# Nanobody variants against a DUF2147 protein

The target is a DUF2147 domain-containing protein from Alphaproteobacteria.

Target sequence: MKPCSLPIAAASLLALCWPAAASAEPYYGLWRNPKDSVRVRTHPCGARLCGTVEWANDKAKADAREGGTENLVGTELFRDFRPGKNDIWRGKVFVPDMNKTFSGTLTVTDGGGTLRARGCLFAGVGCKSQYWTRIDEAAPR

Starting nanobody, numbered sequentially: QLQLVESGGGLVQAGGSMRLSCAASRNTANMLVGWHRQAPGKQRELVAKIFFTVTKYADSVKGRFTISRDNTKNTVYLQMNSLKVEDTAVYYCAAKDAYDSDSYWGQGTQVTVSS

Computed backbone of the complex, before any changes:
Amino acid sequence: MKPCSLPIAAASLLALCWPAAASAEPYYGLWRNPKDSVRVRTHPCGARLCGTVEWANDKAKADAREGGTENLVGTELFRDFRPGKNDIWRGKVFVPDMNKTFSGTLTVTDGGGTLRARGCLFAGVGCKSQYWTRIDEAAPR
Amino acid sequence: QLQLVESGGGLVQAGGSMRLSCAASRNTANMLVGWHRQAPGKQRELVAKIFFTVTKYADSVKGRFTISRDNTKNTVYLQMNSLKVEDTAVYYCAAKDAYDSDSYWGQGTQVTVSS
């Protein structure tokens, strides 16, 4: 005569072991470059992260036109970013003034307030960073 | 905070060559650096620009002018070959961060091409 046991709890523990993918939510928002000449909205684009110019000043628009970008507002500057190692997102950065796309990374720092956009020639060589500041969208315009 | 100083201008005969230098007070390797020129009575115009290793030229100077940089000297060069009288202008060096609207400008160097 053998007692039957009813181990019910084990199924619940399997759901708790699932590794979460890096979250894109801290990367969404509106960001200004250091001189507030361009403002980029980061948003989903399929399963990836993109950044589209929402506003730019007249000089930035003129520089982009000189480089071959007629309509800077609405142009994607951050293209097809996906999560990489150490919560660093990797994708492409478009530079309108040069009409060229570079490999790049995005990292959110300072508790969500800063977006580091880094462009590189290849494989982390010849890199330049810019630090974009989050715009509080509840604030008056 | 960034100072740019142009040098190498002067008088040259048509068909000749000249090299301009833009010395920067600090590292500009990660900046968009360019040469502009302004002829008397004309608007300032782009001549050439460089960002990392990517270069861009005005159509009027393609094949004759070459922009280059030496990051160990914080210097950008403009090599000007096959000079024409219409290349006569004040040449300015400018540097900016990508996406910025504001550039740092040098004071200019005169280039005069005589026939």

All structures here are computed models of the binder with its target, and all outcomes are predictions drawn from them, not measurements.

## Round 1: phenylalanine 51 to leucine

The binder's Phe51, in CDR2, rests against target Val95, Met98 and Phe102. What happens when leucine takes its place?

The variant scores about level with the start, which remains the parent sequence, the best design so far. Leu51 reaches the same three residues, suggesting that this hydrophobic patch does not require an aromatic ring.

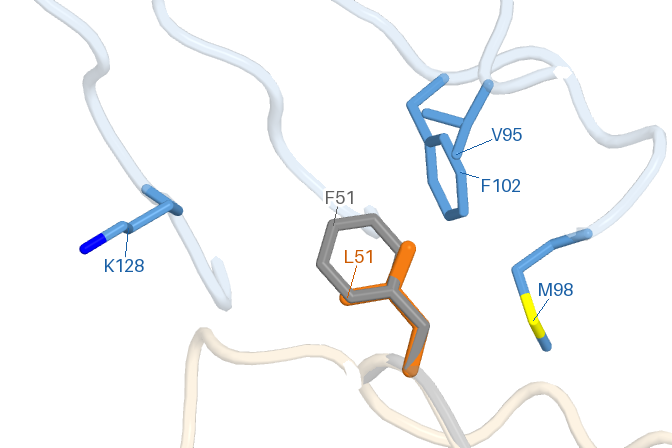
Phenylalanine 51 to leucine, with the old side chain gray, the new one orange, and target Val95, Met98, Phe102 and Lys128 blue. The close-ups each come from a single predicted structure, whose polar contacts are dashed; some don't hold up in repeat predictions, and the text doesn't count them.

## Round 2: threonine 55 to leucine

Thr55 in the binder's CDR2 only grazes target Met98. Does leucine here make a difference?

Predicted binding is essentially unchanged, and the parent sequence stays. Leu55 makes no consistent contact with the target, so its extra hydrophobic surface probably goes unused.

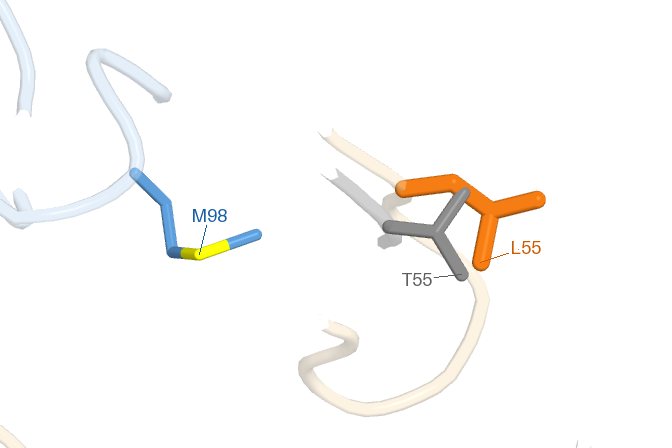
Threonine 55 to leucine, with target Met98.

## Round 3: lysine 56 to leucine

The binder's Lys56, in CDR2, lies against target Gly67 and Met98 and hydrogen-bonds to the Gly67 backbone. How does leucine compare?

It scores above the parent sequence and is carried forward. Leu56 touches both residues without the hydrogen bond, while target Glu66 gains a salt bridge to binder Lys49 and a hydrogen bond to binder His36. Leucine may suit the nonpolar methionine better, and removing a positive charge may help Lys49 settle beside the glutamate.

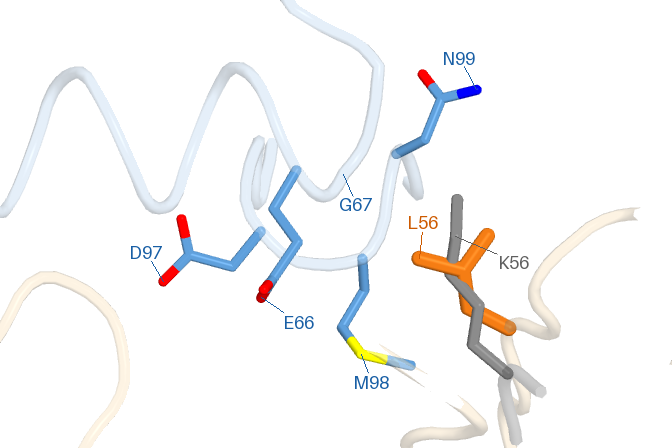
Lysine 56 to leucine, with target Glu66, Gly67 and Met98.

## Round 4: isoleucine 50 to threonine and aspartate 100 to threonine

Binder Ile50, in CDR2, brushes target Met98, and binder Asp100, in CDR3, sits against target Lys35. What if both become threonine?

The pair scores far below the parent sequence and is dropped. No reliable bound arrangement emerges. Losing a negative charge beside the lysine could matter, as could disturbing the nanobody's own packing at position 50, but this round cannot separate the two.

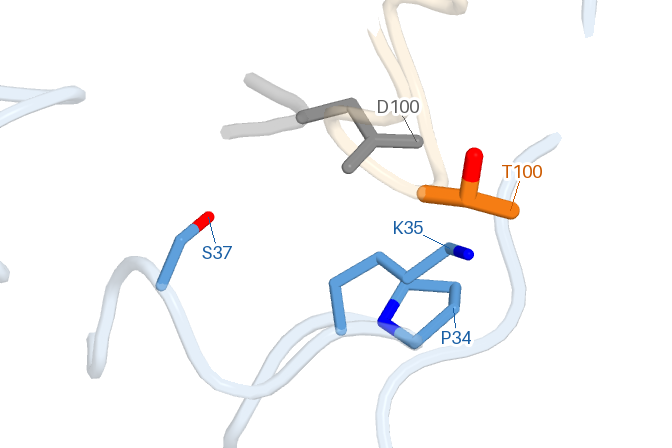
Aspartate 100 to threonine, laid onto the earlier design's pose, with target Pro34, Lys35 and Ser37.

## Round 5: aspartate 100 to histidine

Suppose only the binder's Asp100, next to target Lys35, is replaced. How does histidine fare?

This variant is expected to be a much weaker binder and is set aside. Its placement on the target is too uncertain to assign contacts. A bulky, mostly neutral ring is plausibly a poor substitute for a carboxylate beside lysine.

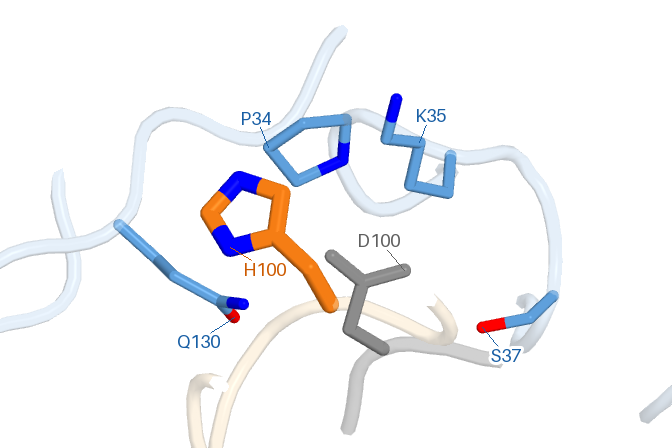
Aspartate 100 to histidine, with target Pro34, Lys35, Ser37 and Gln130.

## Round 6: serine 101 to arginine

Ser101 in the binder's CDR3 touches target Lys59. What does arginine do here?

It scores far below the parent sequence, which is retained. The modeled complex is unreliable, so contacts offer no explanation. A long, positive side chain might crowd the site and repel the target's lysine.

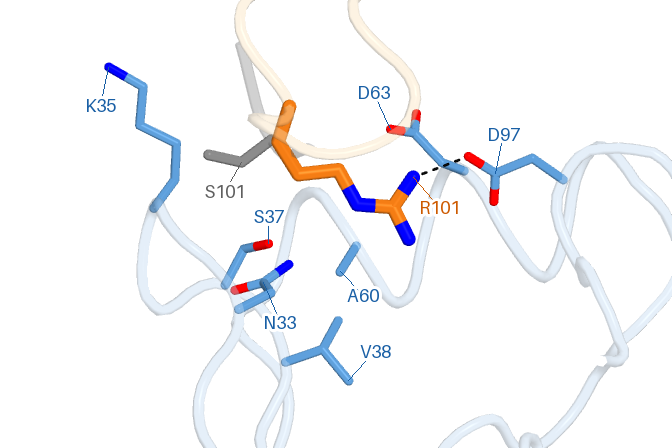
Serine 101 to arginine, with target Asn33, Ser37, Ala60 and Asp63.

## Round 7: lysine 49 to phenylalanine and isoleucine 50 to tryptophan

The binder's Lys49 forms a salt bridge with target Glu66, hydrogen-bonds to the backbone of target Asp97 and touches target Met98, which binder Ile50 just grazes. What follows from making both CDR2 residues aromatic?

A far weaker binder is expected, and neither replacement is kept. No dependable pose is found. Phenylalanine cannot supply lysine's polar bonds, and tryptophan may be too large for its site; either could be responsible.

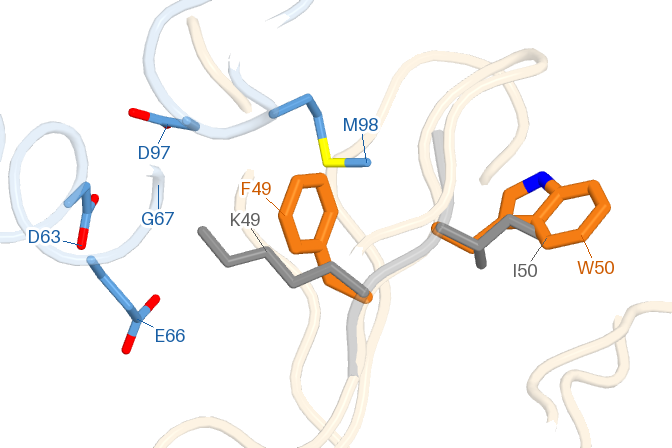
Lysine 49 to phenylalanine and isoleucine 50 to tryptophan, laid onto the earlier design's pose, with target Glu66, Asp97 and Met98.

## Round 8: leucine 32 to isoleucine and alanine 98 to valine

Binder Leu32, in CDR1, contacts target Asp97 and Met98, while binder Ala98, in CDR3, hydrogen-bonds through its backbone to target Gln130. How do isoleucine and valine compare?

Together they score far above the parent sequence, and both are carried forward. Ile32 rests on target Met98. Val98 keeps the backbone bond and also reaches target Val95, and binder Ser101 gains a hydrogen bond to target Asn57. Fuller hydrophobic packing is a likely reason, though neither replacement can be credited alone.

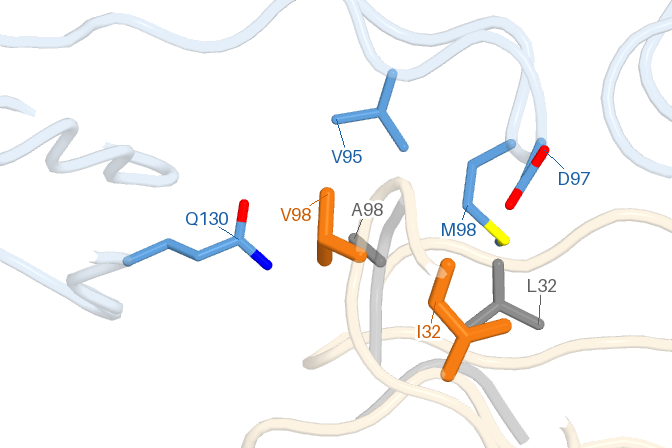
Leucine 32 to isoleucine and alanine 98 to valine, with target Val95, Asp97, Met98 and Gln130.

## Round 9: phenylalanine 51 to leucine

The binder's Phe51 now touches target Met98 and Phe102. What does leucine do in this background?

This time it is expected to give a stronger binder, and it joins the parent sequence. Leu51 keeps both partners, and neighboring binder Phe52 gains contact with target Cys127. The smaller side chain may let CDR2 settle more closely. The contrast with round 1 suggests that a replacement's value depends on the residues around it.

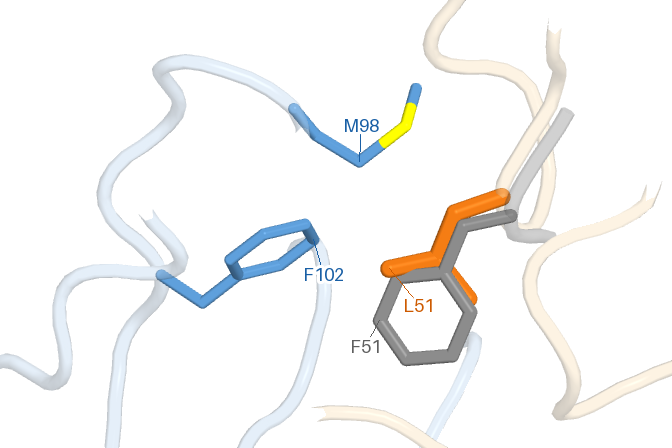
Phenylalanine 51 to leucine, with target Met98 and Phe102.

## Round 10: serine 103 to lysine

Ser103 in the binder's CDR3 makes only glancing contact with target Lys59. What comes of putting a lysine there?

The variant scores above the parent sequence and succeeds it. Lys103 forms a salt bridge with target Asp63. Binder Asp102 also pairs with target Lys59, and binder Ser101 meets target Ala60. Complementary charges along this target helix probably account for the gain.

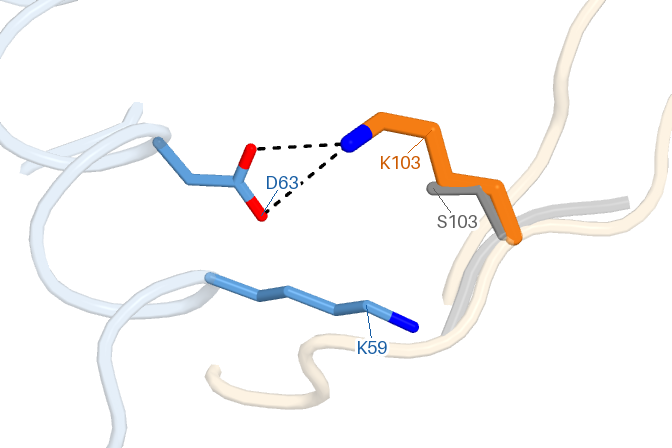
Serine 103 to lysine, with target Lys59 and Asp63.

## Round 11: aspartate 102 to leucine

The binder's Asp102, in CDR3, has a salt bridge to target Lys59. How does the design respond to leucine?

It is expected to be a weaker binder, so aspartate stays. Leu102 finds no lasting partner on the target, apparently giving up a charge pair without any packing of its own in return.

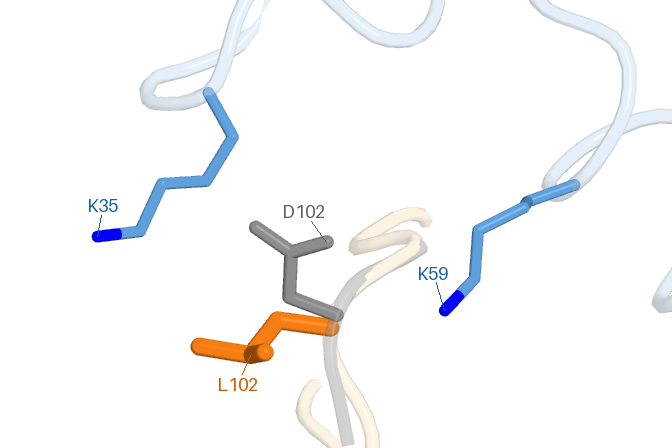
Aspartate 102 to leucine, with target Lys35 and Lys59.

## Round 12: serine 101 to alanine

The binder's Ser101 hydrogen-bonds to target Asn57 and lies against target Lys59 and Ala60. What is the effect of removing its hydroxyl?

Alanine scores about the same, and the parent sequence keeps serine. Ala101 preserves the packing and loses the Asn57 bond, but its backbone bonds to target Ser37. Taken with round 6, this suggests that small size matters more than the hydroxyl.

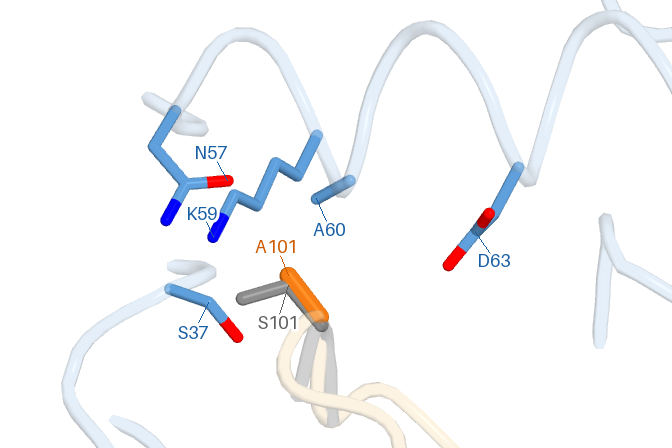
Serine 101 to alanine, with target Ser37, Asn57, Lys59 and Ala60.

## Round 13: isoleucine 32 to lysine

In the parent sequence, binder Ile32 sits against target Asp97 and Met98. How does lysine fare beside this pair?

It scores far below isoleucine and is discarded. Lys32 keeps both contacts and even adds a salt bridge to target Asp97, so its own contacts do not explain the drop. Partly burying a charge may cost more than the bridge repays. Among other shifts, binder Tyr99 loses its packing against target Phe94.

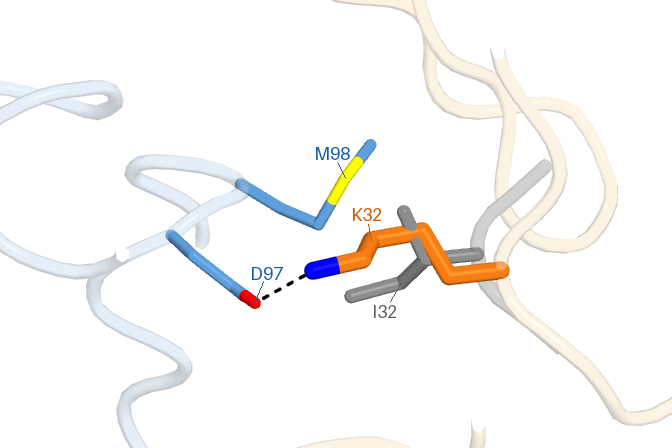
Isoleucine 32 to lysine, with target Asp97 and Met98.

## Round 14: aspartate 100 to serine

The binder's Asp100 now forms a salt bridge with target Lys35. What happens with a small, neutral serine?

The result is expected to be a much weaker binder, and the parent sequence stands. Ser100 only skims target Asn33, Lys35, Ser37 and Asp63, and the bridge from binder Asp102 to target Lys59 also disappears. Since both histidine and serine fare badly, the negative charge is probably what counts.

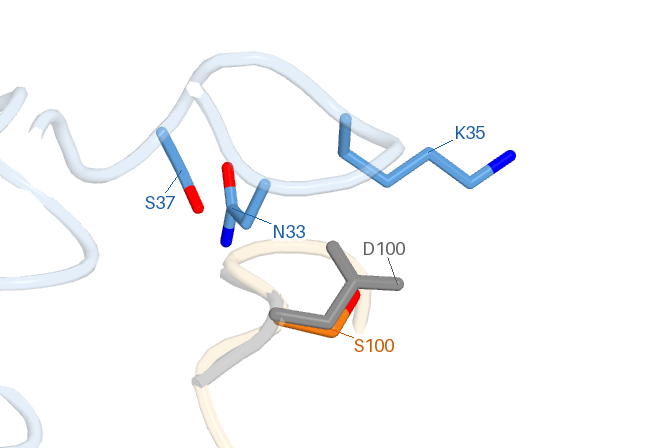
Aspartate 100 to serine, with target Asn33, Lys35 and Ser37.

## Round 15: aspartate 97 to alanine

The binder's own Asp97, in CDR3, lies against target Lys128 in a salt bridge. What does trimming it to alanine do?

The variant scores below the parent sequence and is not kept. Ala97 merely brushes target Gln130, and binder Phe52 loses contact with target Cys127. The missing charge pair is the likeliest cause.

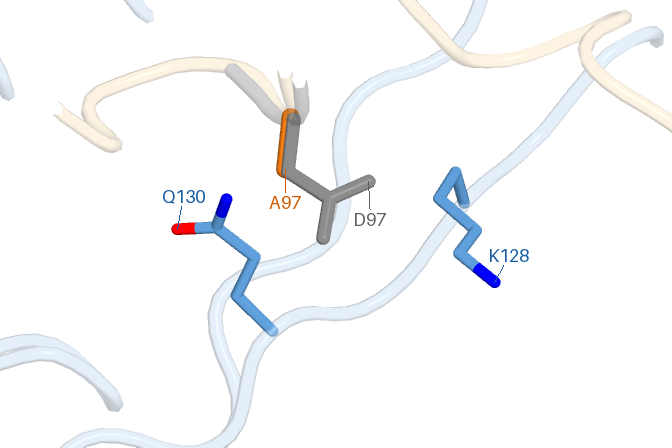
Aspartate 97 to alanine, with target Lys128 and Gln130.

## What this target wants from a binder

The best design comes from round 10. It carries Ile32, Leu51, Leu56, Val98 and Lys103, scores far above the start and has a confidently predicted interface.

Final sequence: QLQLVESGGGLVQAGGSMRLSCAASRNTANMIVGWHRQAPGKQRELVAKILFTVTLYADSVKGRFTISRDNTKNTVYLQMNSLKVEDTAVYYCAAKDVYDSDKYWGQGTQVTVSS

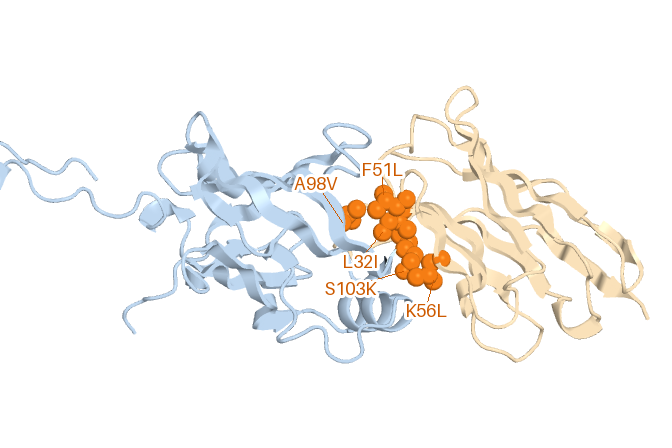
The final complex, with the target pale blue, the binder pale orange and side chains that differ from the start as orange spheres.

The predictions favor a CDR3 whose charges complement the target's. Binder aspartates 97, 100 and 102 face target Lys128, Lys35 and Lys59, respectively, while binder Lys96 and Lys103 pair with target Asp63. Within that loop, binder Tyr99, which is never varied, nestles among target Leu77, Phe94, Val95, Pro96 and Trp132.

Around target Val95, Met98 and Phe102, they favor branched aliphatic side chains on the binder: leucine at 51 and 56, and isoleucine at 32 together with valine at 98. Binder position 101 suits a small residue, either serine or alanine.

They disfavor removing any of the three CDR3 aspartates, especially Asp100, and placing arginine at binder position 101 or lysine at 32. Binder Lys49, which pairs with target Glu66, and its neighbor Ile50 appear best left alone, although both are replaced only in combinations.